# Side-chain replacements in a minibinder against a DUF695 domain-containing protein

The target was a DUF695 domain-containing protein from Rhizobiaceae.

Target sequence: MKLLMAFFAAITAWVVPMNSNAKDIYFTATGQEDGNALIFRSLKAMPAGVHEADLPHRVVILWRYETDLNGMPDADANNAQIALEDALLPLDVNEIGRQMLVVTGNNRKAWLWYVKDFDSWLAQLNKRLTTSPAYPIDISHSYEPQWSSYKDFIAGVSGL

Starting binder: MKERIIKVGDDVLSVFEKDGEPVARLEADGEVQELYNKYALELFESFAELVKNGVPEFVLRQHFYEMQRVFKMKV

Predicted starting complex, target first:
């Protein structure tokens, strides 16, 4: 799956966390792929205290699903995807890795992470999911110390 | 300001003023979440624009889910 190639016009909602610094601003945006809508949830910028070289491994968690909703997950799939994301929330820390971008639509949900060490992160992921159902996920990774995938996405959203 | 409301199925996004500040309120999945900051109105207006442009309900519903995640993470 080519998560990295999304260059879409976006309608953006900016939400600032209560009692948080401005660098942890999240937004949502809309795009399209193969005529189907995509929805993005993303951090607007690099998290405070993170340097690209400290988290050089790009990881994609991919969840494919079938749907009658023009590529969007139904309620059951959405609830299960939320449960997966919640289970992994403790790994979303500067010392381990950061979830930077979530893409939903065209029959898949994908979570883009940058992590310090893939083998360690994967072991912790498996440990966190020990008591969970067997989620239909595929995990891929690559060495991307300049964060090109995330930065290309942000550049594409900002260019609109 | 007067309360403004957008409904998508059973989900409700509204914006109103409380103590001189805008508040966005999201009612979804049996939960109620409120955003008390200067971006509450901007969030509402962005979603209202999606509705005005005829974005399909199943897309708006997924936006509600993603906004719910953002609200939850801010707390």
């Amino acid at each position: 799956m080519k998560l990295l190639m999304a260059f879409f016009a976006a309608i953006t909602a900016w939400v600032v966390p209560m009692n948080s610094n401005a660098k942890d601003i999240y937004f949502t945006a809309t795009g399209q792929e193969d005529g189907n809508a995509l929805i993005f949830r993303s951090l607007k910028a690099m998290p405070a205290g993170v340097h690209e070289a400290d988290l050089p491994h790009r990881v994609v968690i991919l969840w494919r699903y079938e749907t009658d909703l023009n590529g969007m997950p139904d309620a059951d799939a959405n609830n299960a995807q939320i449960a997966l994301e919640d289970a992994l929330l403790p790994l979303d820390v500067n010392e381990i890795g950061r979830q930077m971008l979530v893409v939903t639509g065209n029959n898949r949900k994908a979570w883009l992470w940058y992590v310090k060490d893939f083998d360690s992160w994967l072991a912790q992921l498996n440990k966190r999911l020990t008591t969970s159902p067997a989620y239909p996920i595929d995990i891929s990774h690559s060495y991307e110390p300049q964060w090109s995938s995330y930065k290309d996405f942000i550049a594409g959203v900002s260019g609109l | 300001m007067k309360e403004r409301i957008i409904k998508v199925g059973d989900d409700v996004l509204s914006v109103f003023e409380k103590d001189g500040e805008p508040v966005a309120r999201l009612e979804a999945d049996g939960e109620v979440q409120e955003l008390y900051n200067k971006y509450a109105l901007e969030l509402f207006e962005s979603f209202a624009e999606l509705v005005k442009n005829g974005v399909p309900e199943f897309v708006l519903r997924q936006h509600f889910y993603e906004m719910q995640r953002v609200f939850k993470m801010k707390v």

None of these binders was made or assayed; all structures and binding effects are computed predictions.

## Step 1: Y36S

Binder loop residue Y36 had no stable target contact. With Y36S, predicted recognition was about equal to that of the starting design, which remained the current lead. Serine made no contact either, suggesting that the ring was dispensable.

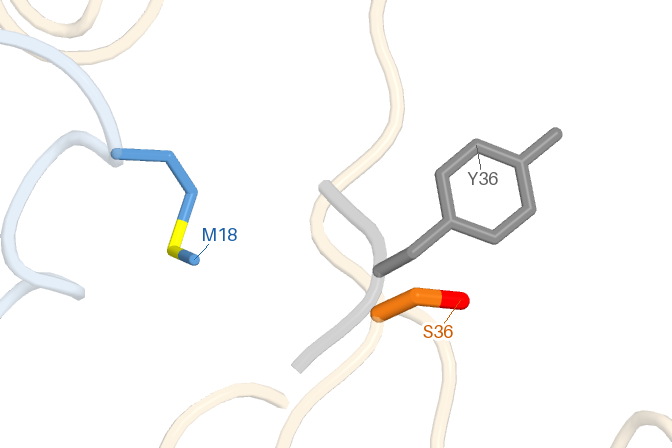
Y36S near target M18, with the old side chain in gray, the new one in orange and target residues in blue. Dashes in these pictures mark polar contacts in a single prediction; the description keeps to bonds found in a majority of the models.

## Step 2: A28I

A28, in the binder's third strand, did not engage the target. Variant A28I showed a predicted gain in affinity and became the current lead. Isoleucine also stayed clear of the target, so any benefit was probably indirect: β-branched side chains suit strands and can fill out a core.

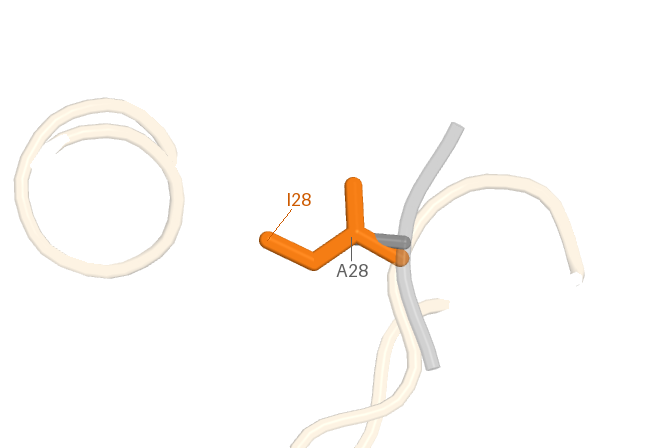
A28I, with no target residue close enough to be drawn.

## Step 3: F47E and E66D

F47, in the binder's first helix, had no steady target contact. E66, in the second helix, touched target I39, formed salt bridges with R41 and K109, and hydrogen-bonded to T104. With both replacements in place, the binder was predicted to bind far worse and was set aside.

The shorter D66 reached target I39 and R41 but lost K109 and T104, while E47 made no contact. The pose shifted, separating binder Y39 from target W14 and breaking a hydrogen bond from binder Q62 to target N78. Either replacement could have been responsible.

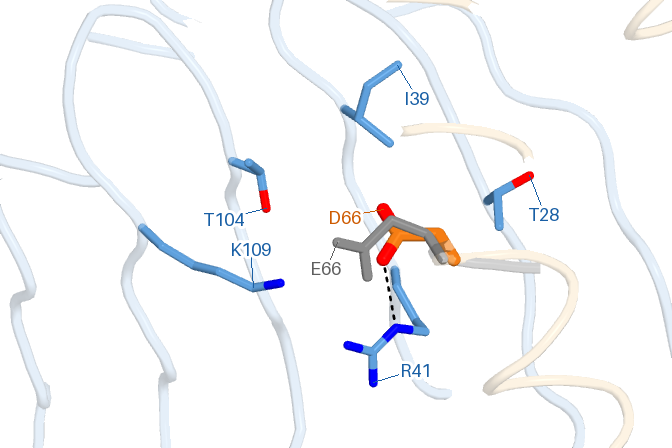
E66D with target T28, I39, R41, T104 and K109.

## Step 4: F47Y and V75L

Binder F47 lay off the interface, and the C-terminal V75 only grazed target N19. The variant was expected to bind less readily than the current lead and was dropped. Neither new side chain held a target contact, leaving the loss unexplained.

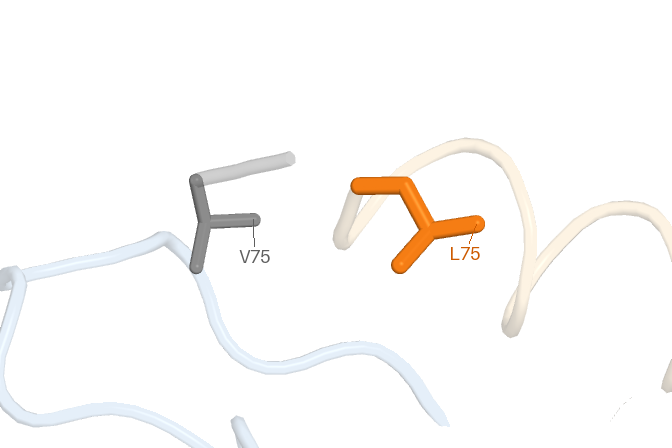
V75L, with the old binder overlaid on the new pose and no target residue near enough to show.

## Step 5: H63Q and F64L

In the binder's second helix, H63 rested against target T28 and I39, whereas F64 made no stable contact. Predicted recognition improved, and both replacements entered the current lead.

Q63 kept the I39 contact and hydrogen-bonded to target T28; L64 remained off the interface. Binder P56 gained target N70, while binder F58 lost N70 and M72 and binder R69 lost its close fit against E85. The flexible amide may have suited the threonine hydroxyl, but neither replacement was tried alone.

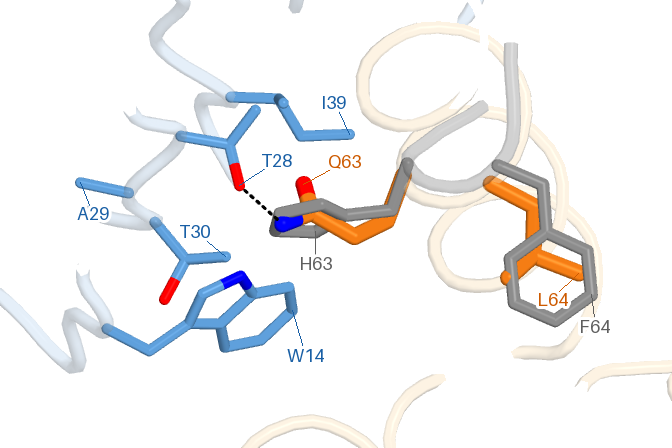
H63Q and F64L with target W14, T28, A29, T30 and I39.

## Step 6: R61Q

Binder R61, also in the second helix, only brushed target L69. Variant R61Q showed essentially no change in computed affinity and was not retained. Glutamine had no steady contact, and binder R69 settled back against target E85. The charge at position 61 appeared to matter little.

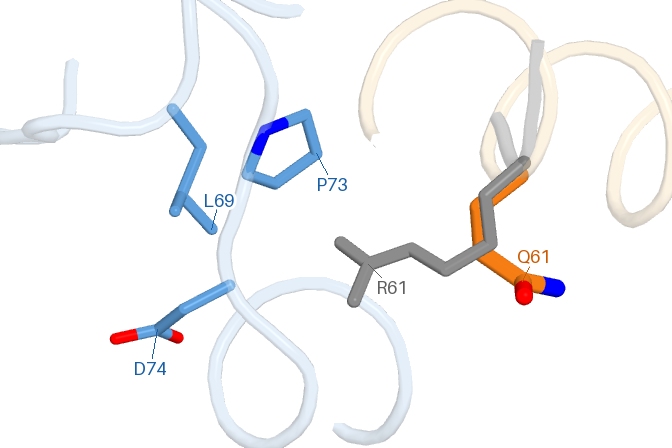
R61Q with target L69, P73 and D74.

## Step 7: F47L

Binder F47, with no stable target contact, was next replaced alone. With F47L in place, the binder was predicted to bind worse, and phenylalanine was kept. Leucine made no contact, and binder P56 lost target N70. Every variant altering F47 had fared worse, consistent with the ring supporting the binder's own fold.

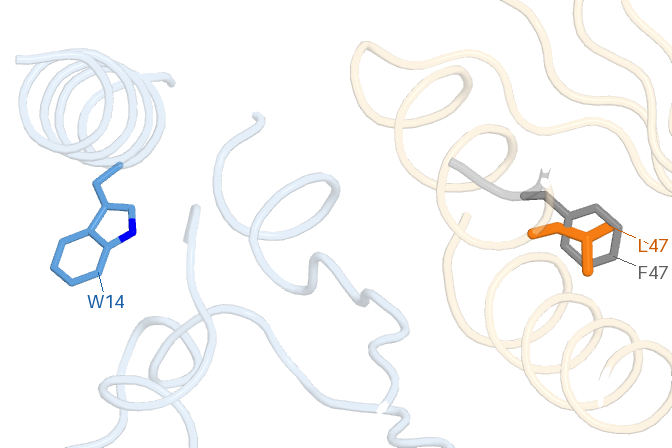
F47L with target W14.

## Step 8: N37W and L50N

Binder loop residue N37 lightly touched target P17, and L50, in the first helix, lay against target T30. This variant was expected to bind less readily and was discarded.

W37 spread across the target loop from W14 to P17, but N50 lost T30, and the hydrogen bond from binder Q63 to target T28 disappeared. The added loop contact may not have offset these losses, although the two effects were not separated.

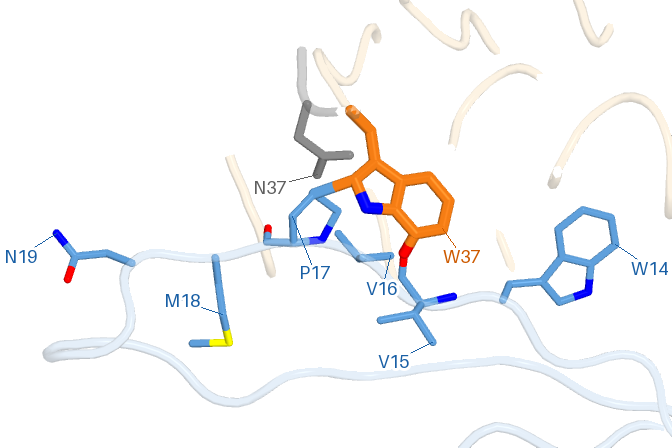
N37W with target W14, V15, V16, P17, M18 and N19.

## Step 9: L43A

L43, in the binder's first helix, made only glancing contact with target W14. In the L43A variant, predicted recognition improved, making it the current lead. Alanine skimmed target W14 and V15, the pose shifted, and binder R69 fitted against target E85. A smaller side chain that still favored a helix may have let the partners settle together better.

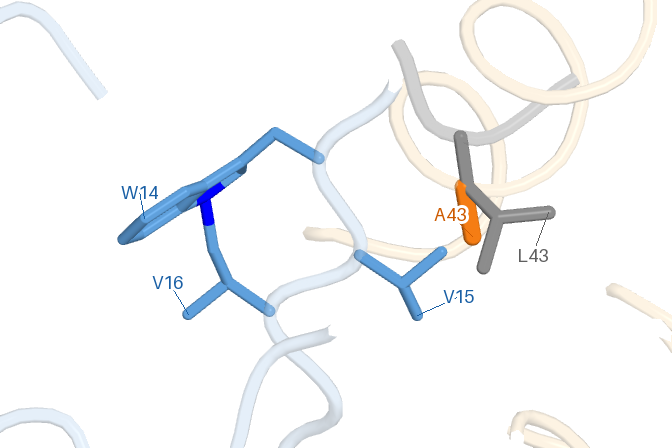
L43A with target W14, V15 and V16.

## Step 10: Q63V and R69K

Binder Q63 hydrogen-bonded to target T28 and touched I39. Binder R69, in the second helix, formed salt bridges with target E85 and D86 while lying against the like-charged R41. The pair of replacements gave a predicted loss in affinity and was not adopted.

V63 kept I39 but could not hydrogen-bond to T28, and K69 kept the D86 salt bridge but not the one to E85. The pose shifted, rearranging contacts with the target loops. Either missing polar interaction could have contributed.

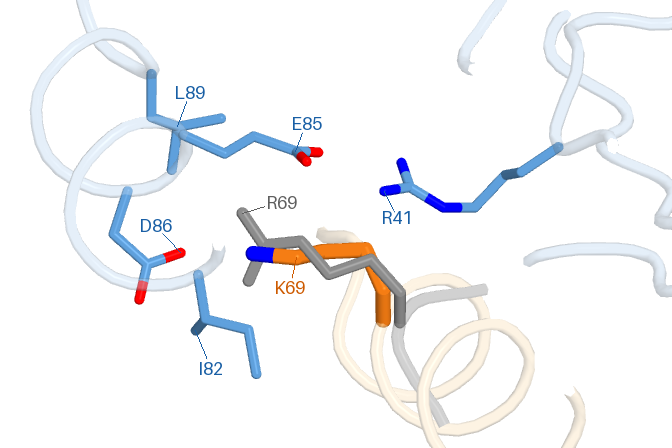
R69K with target R41, I82, E85, D86 and L89.

## Step 11: L50P

Binder L50 sat against target T30. With L50P in place, the modelled binder bound worse, so leucine stayed. The pose shifted and the T30 contact vanished, along with the links from binder Q63 to target T28 and binder P56 to target N70. Proline can distort a helix, but the variant carrying N50 had also lost T30 and T28, suggesting that leucine braced this region.

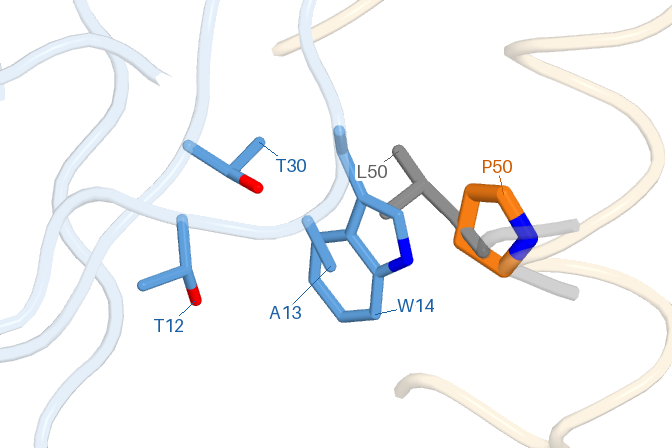
L50P with target T12, A13, W14 and T30.

## Step 12: Q62E

Q62, in the binder's second helix, nestled among target I39, M72, P73 and T104. The Q62E binder was expected to bind far less readily and was rejected.

Glutamate kept these neighbors and added a salt bridge to target K109, but the pose shifted and binder L35, S46 and P56 lost target M18, W14 and N70, respectively. Burying a charge in this largely nonpolar site, a helical turn from binder E66, probably cost more than the salt bridge returned.

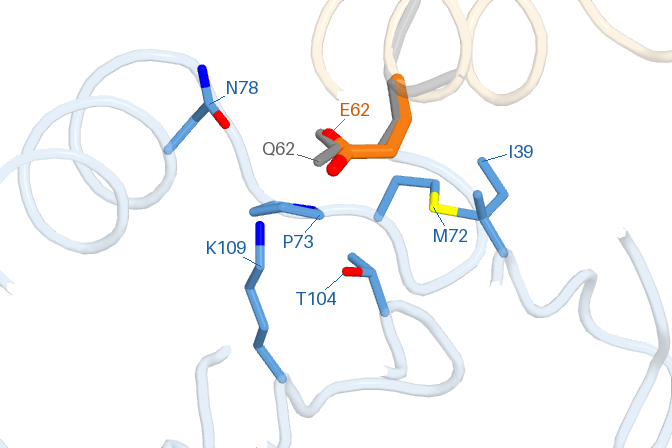
Q62E with target I39, M72, P73, N78, T104 and K109.

## Step 13: E66A

Binder E66 linked target R41, K109 and T104 and touched I39. In the E66A variant, predicted recognition was far poorer, and the current lead stood. Alanine retained none of these contacts, and the pose moved. Together with the E66D variant, this suggested that the site needed both glutamate's charge and its reach.

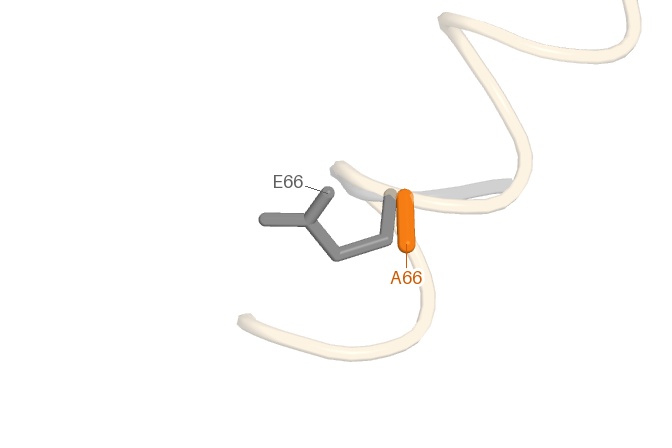
E66A, with the old binder overlaid on the new pose and no target residue within drawing range.

## Step 14: R69V

Binder R69 paired with target E85 and D86 and lay alongside R41. Variant R69V showed a computed loss in affinity and was not kept. Valine touched only target R41, and in the shifted pose the binder lost contacts with target W14, M18 and T30. The salt bridges apparently outweighed any repulsion from R41.

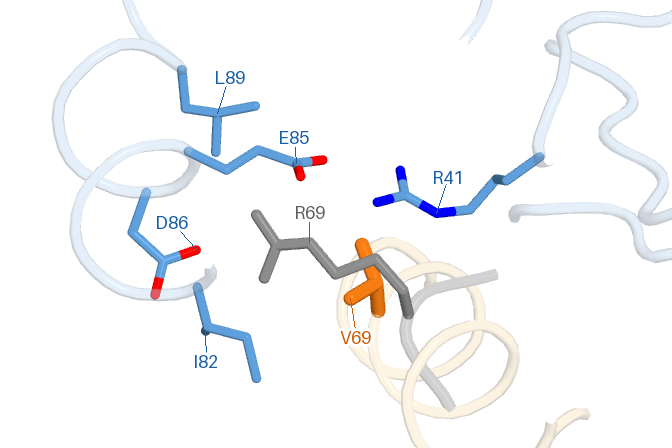
R69V with target R41, I82, E85, D86 and L89.

## Step 15: Q62A

Binder Q62 filled the space between target I39, M72, P73 and T104. With Q62A in place, the binder was predicted to bind far worse, and glutamine was retained. Alanine reached only target M72, and the pose shifted. Read with Q62E, this implied a need for a side chain both long and uncharged.

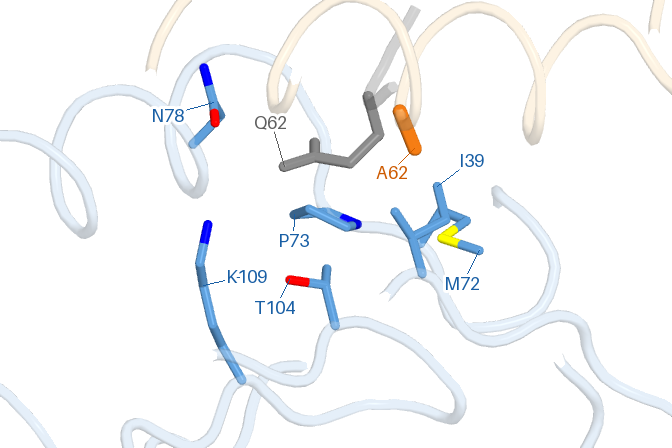
Q62A with target I39, M72, P73, N78, T104 and K109.

## Step 16: E42S

Binder E42, in the first helix, had no steady target contact in the current lead. The E42S binder was expected to bind less readily and was dropped. Serine made no contact either, but the pose shifted: binder S46 lost target W14, and binder L35 moved from target M18 to W14. Serine's lower helix propensity may have unsettled this region.

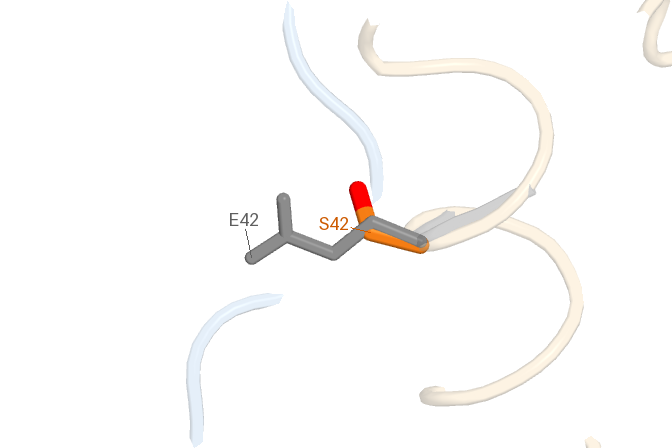
E42S, with the old binder overlaid on the new pose and no target residue close enough to show.

## Step 17: R69L

Binder R69 bridged target E85 and D86 beside R41. In the R69L variant, predicted recognition was far poorer, leaving the current lead unchanged. Like valine, leucine touched only target R41 and could not pair with the acidic residues, and the pose shifted. The contacts did not explain why leucine fared worse than valine.

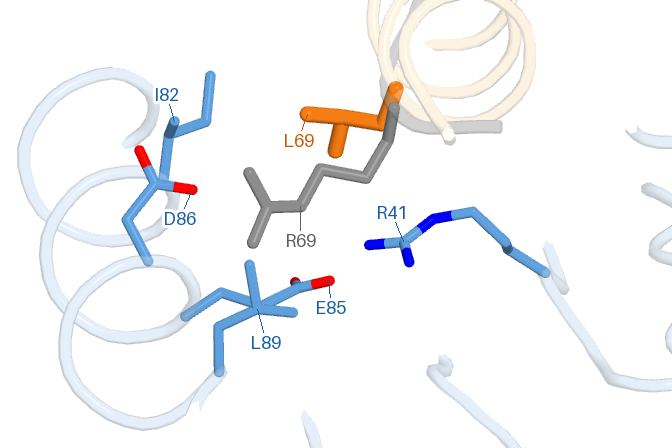
R69L with target R41, I82, E85, D86 and L89.

## Final design

The best design came from step 9 and carried A28I, L43A, H63Q and F64L. It was predicted to bind far better than the starting design, with a confidently modelled interface.

Final binder: MKERIIKVGDDVLSVFEKDGEPVARLEIDGEVQELYNKYALEAFESFAELVKNGVPEFVLRQQLYEMQRVFKMKV

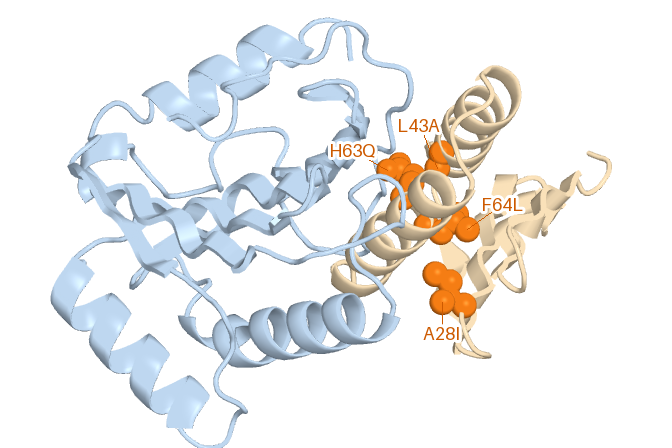
The final complex, with the target in pale blue, the binder in pale orange and side chains differing from the start as orange spheres.

## What the target wants from a binder

The predictions favored an interface carried by the binder's second helix. Position 62 needed a long, neutral glutamine among target I39, M72, P73 and T104. Position 66 needed glutamate to reach target R41, K109 and T104, and position 69 favored arginine facing target E85 and D86. Glutamine at 63, bonded to target T28, was favored together with leucine at 64.

Elsewhere in the binder, the predictions favored leucine at 50 against target T30 and a small residue at 43 near target W14. They also favored I28, E42 and F47, which probably acted through the fold, while positions 36 and 61 tolerated the replacements tried.

The changes to avoid were a negative charge at 62, shortening at 62 or 66, nonpolar residues at 69 and proline at 50. Added contacts, even a salt bridge, did not by themselves improve predicted binding.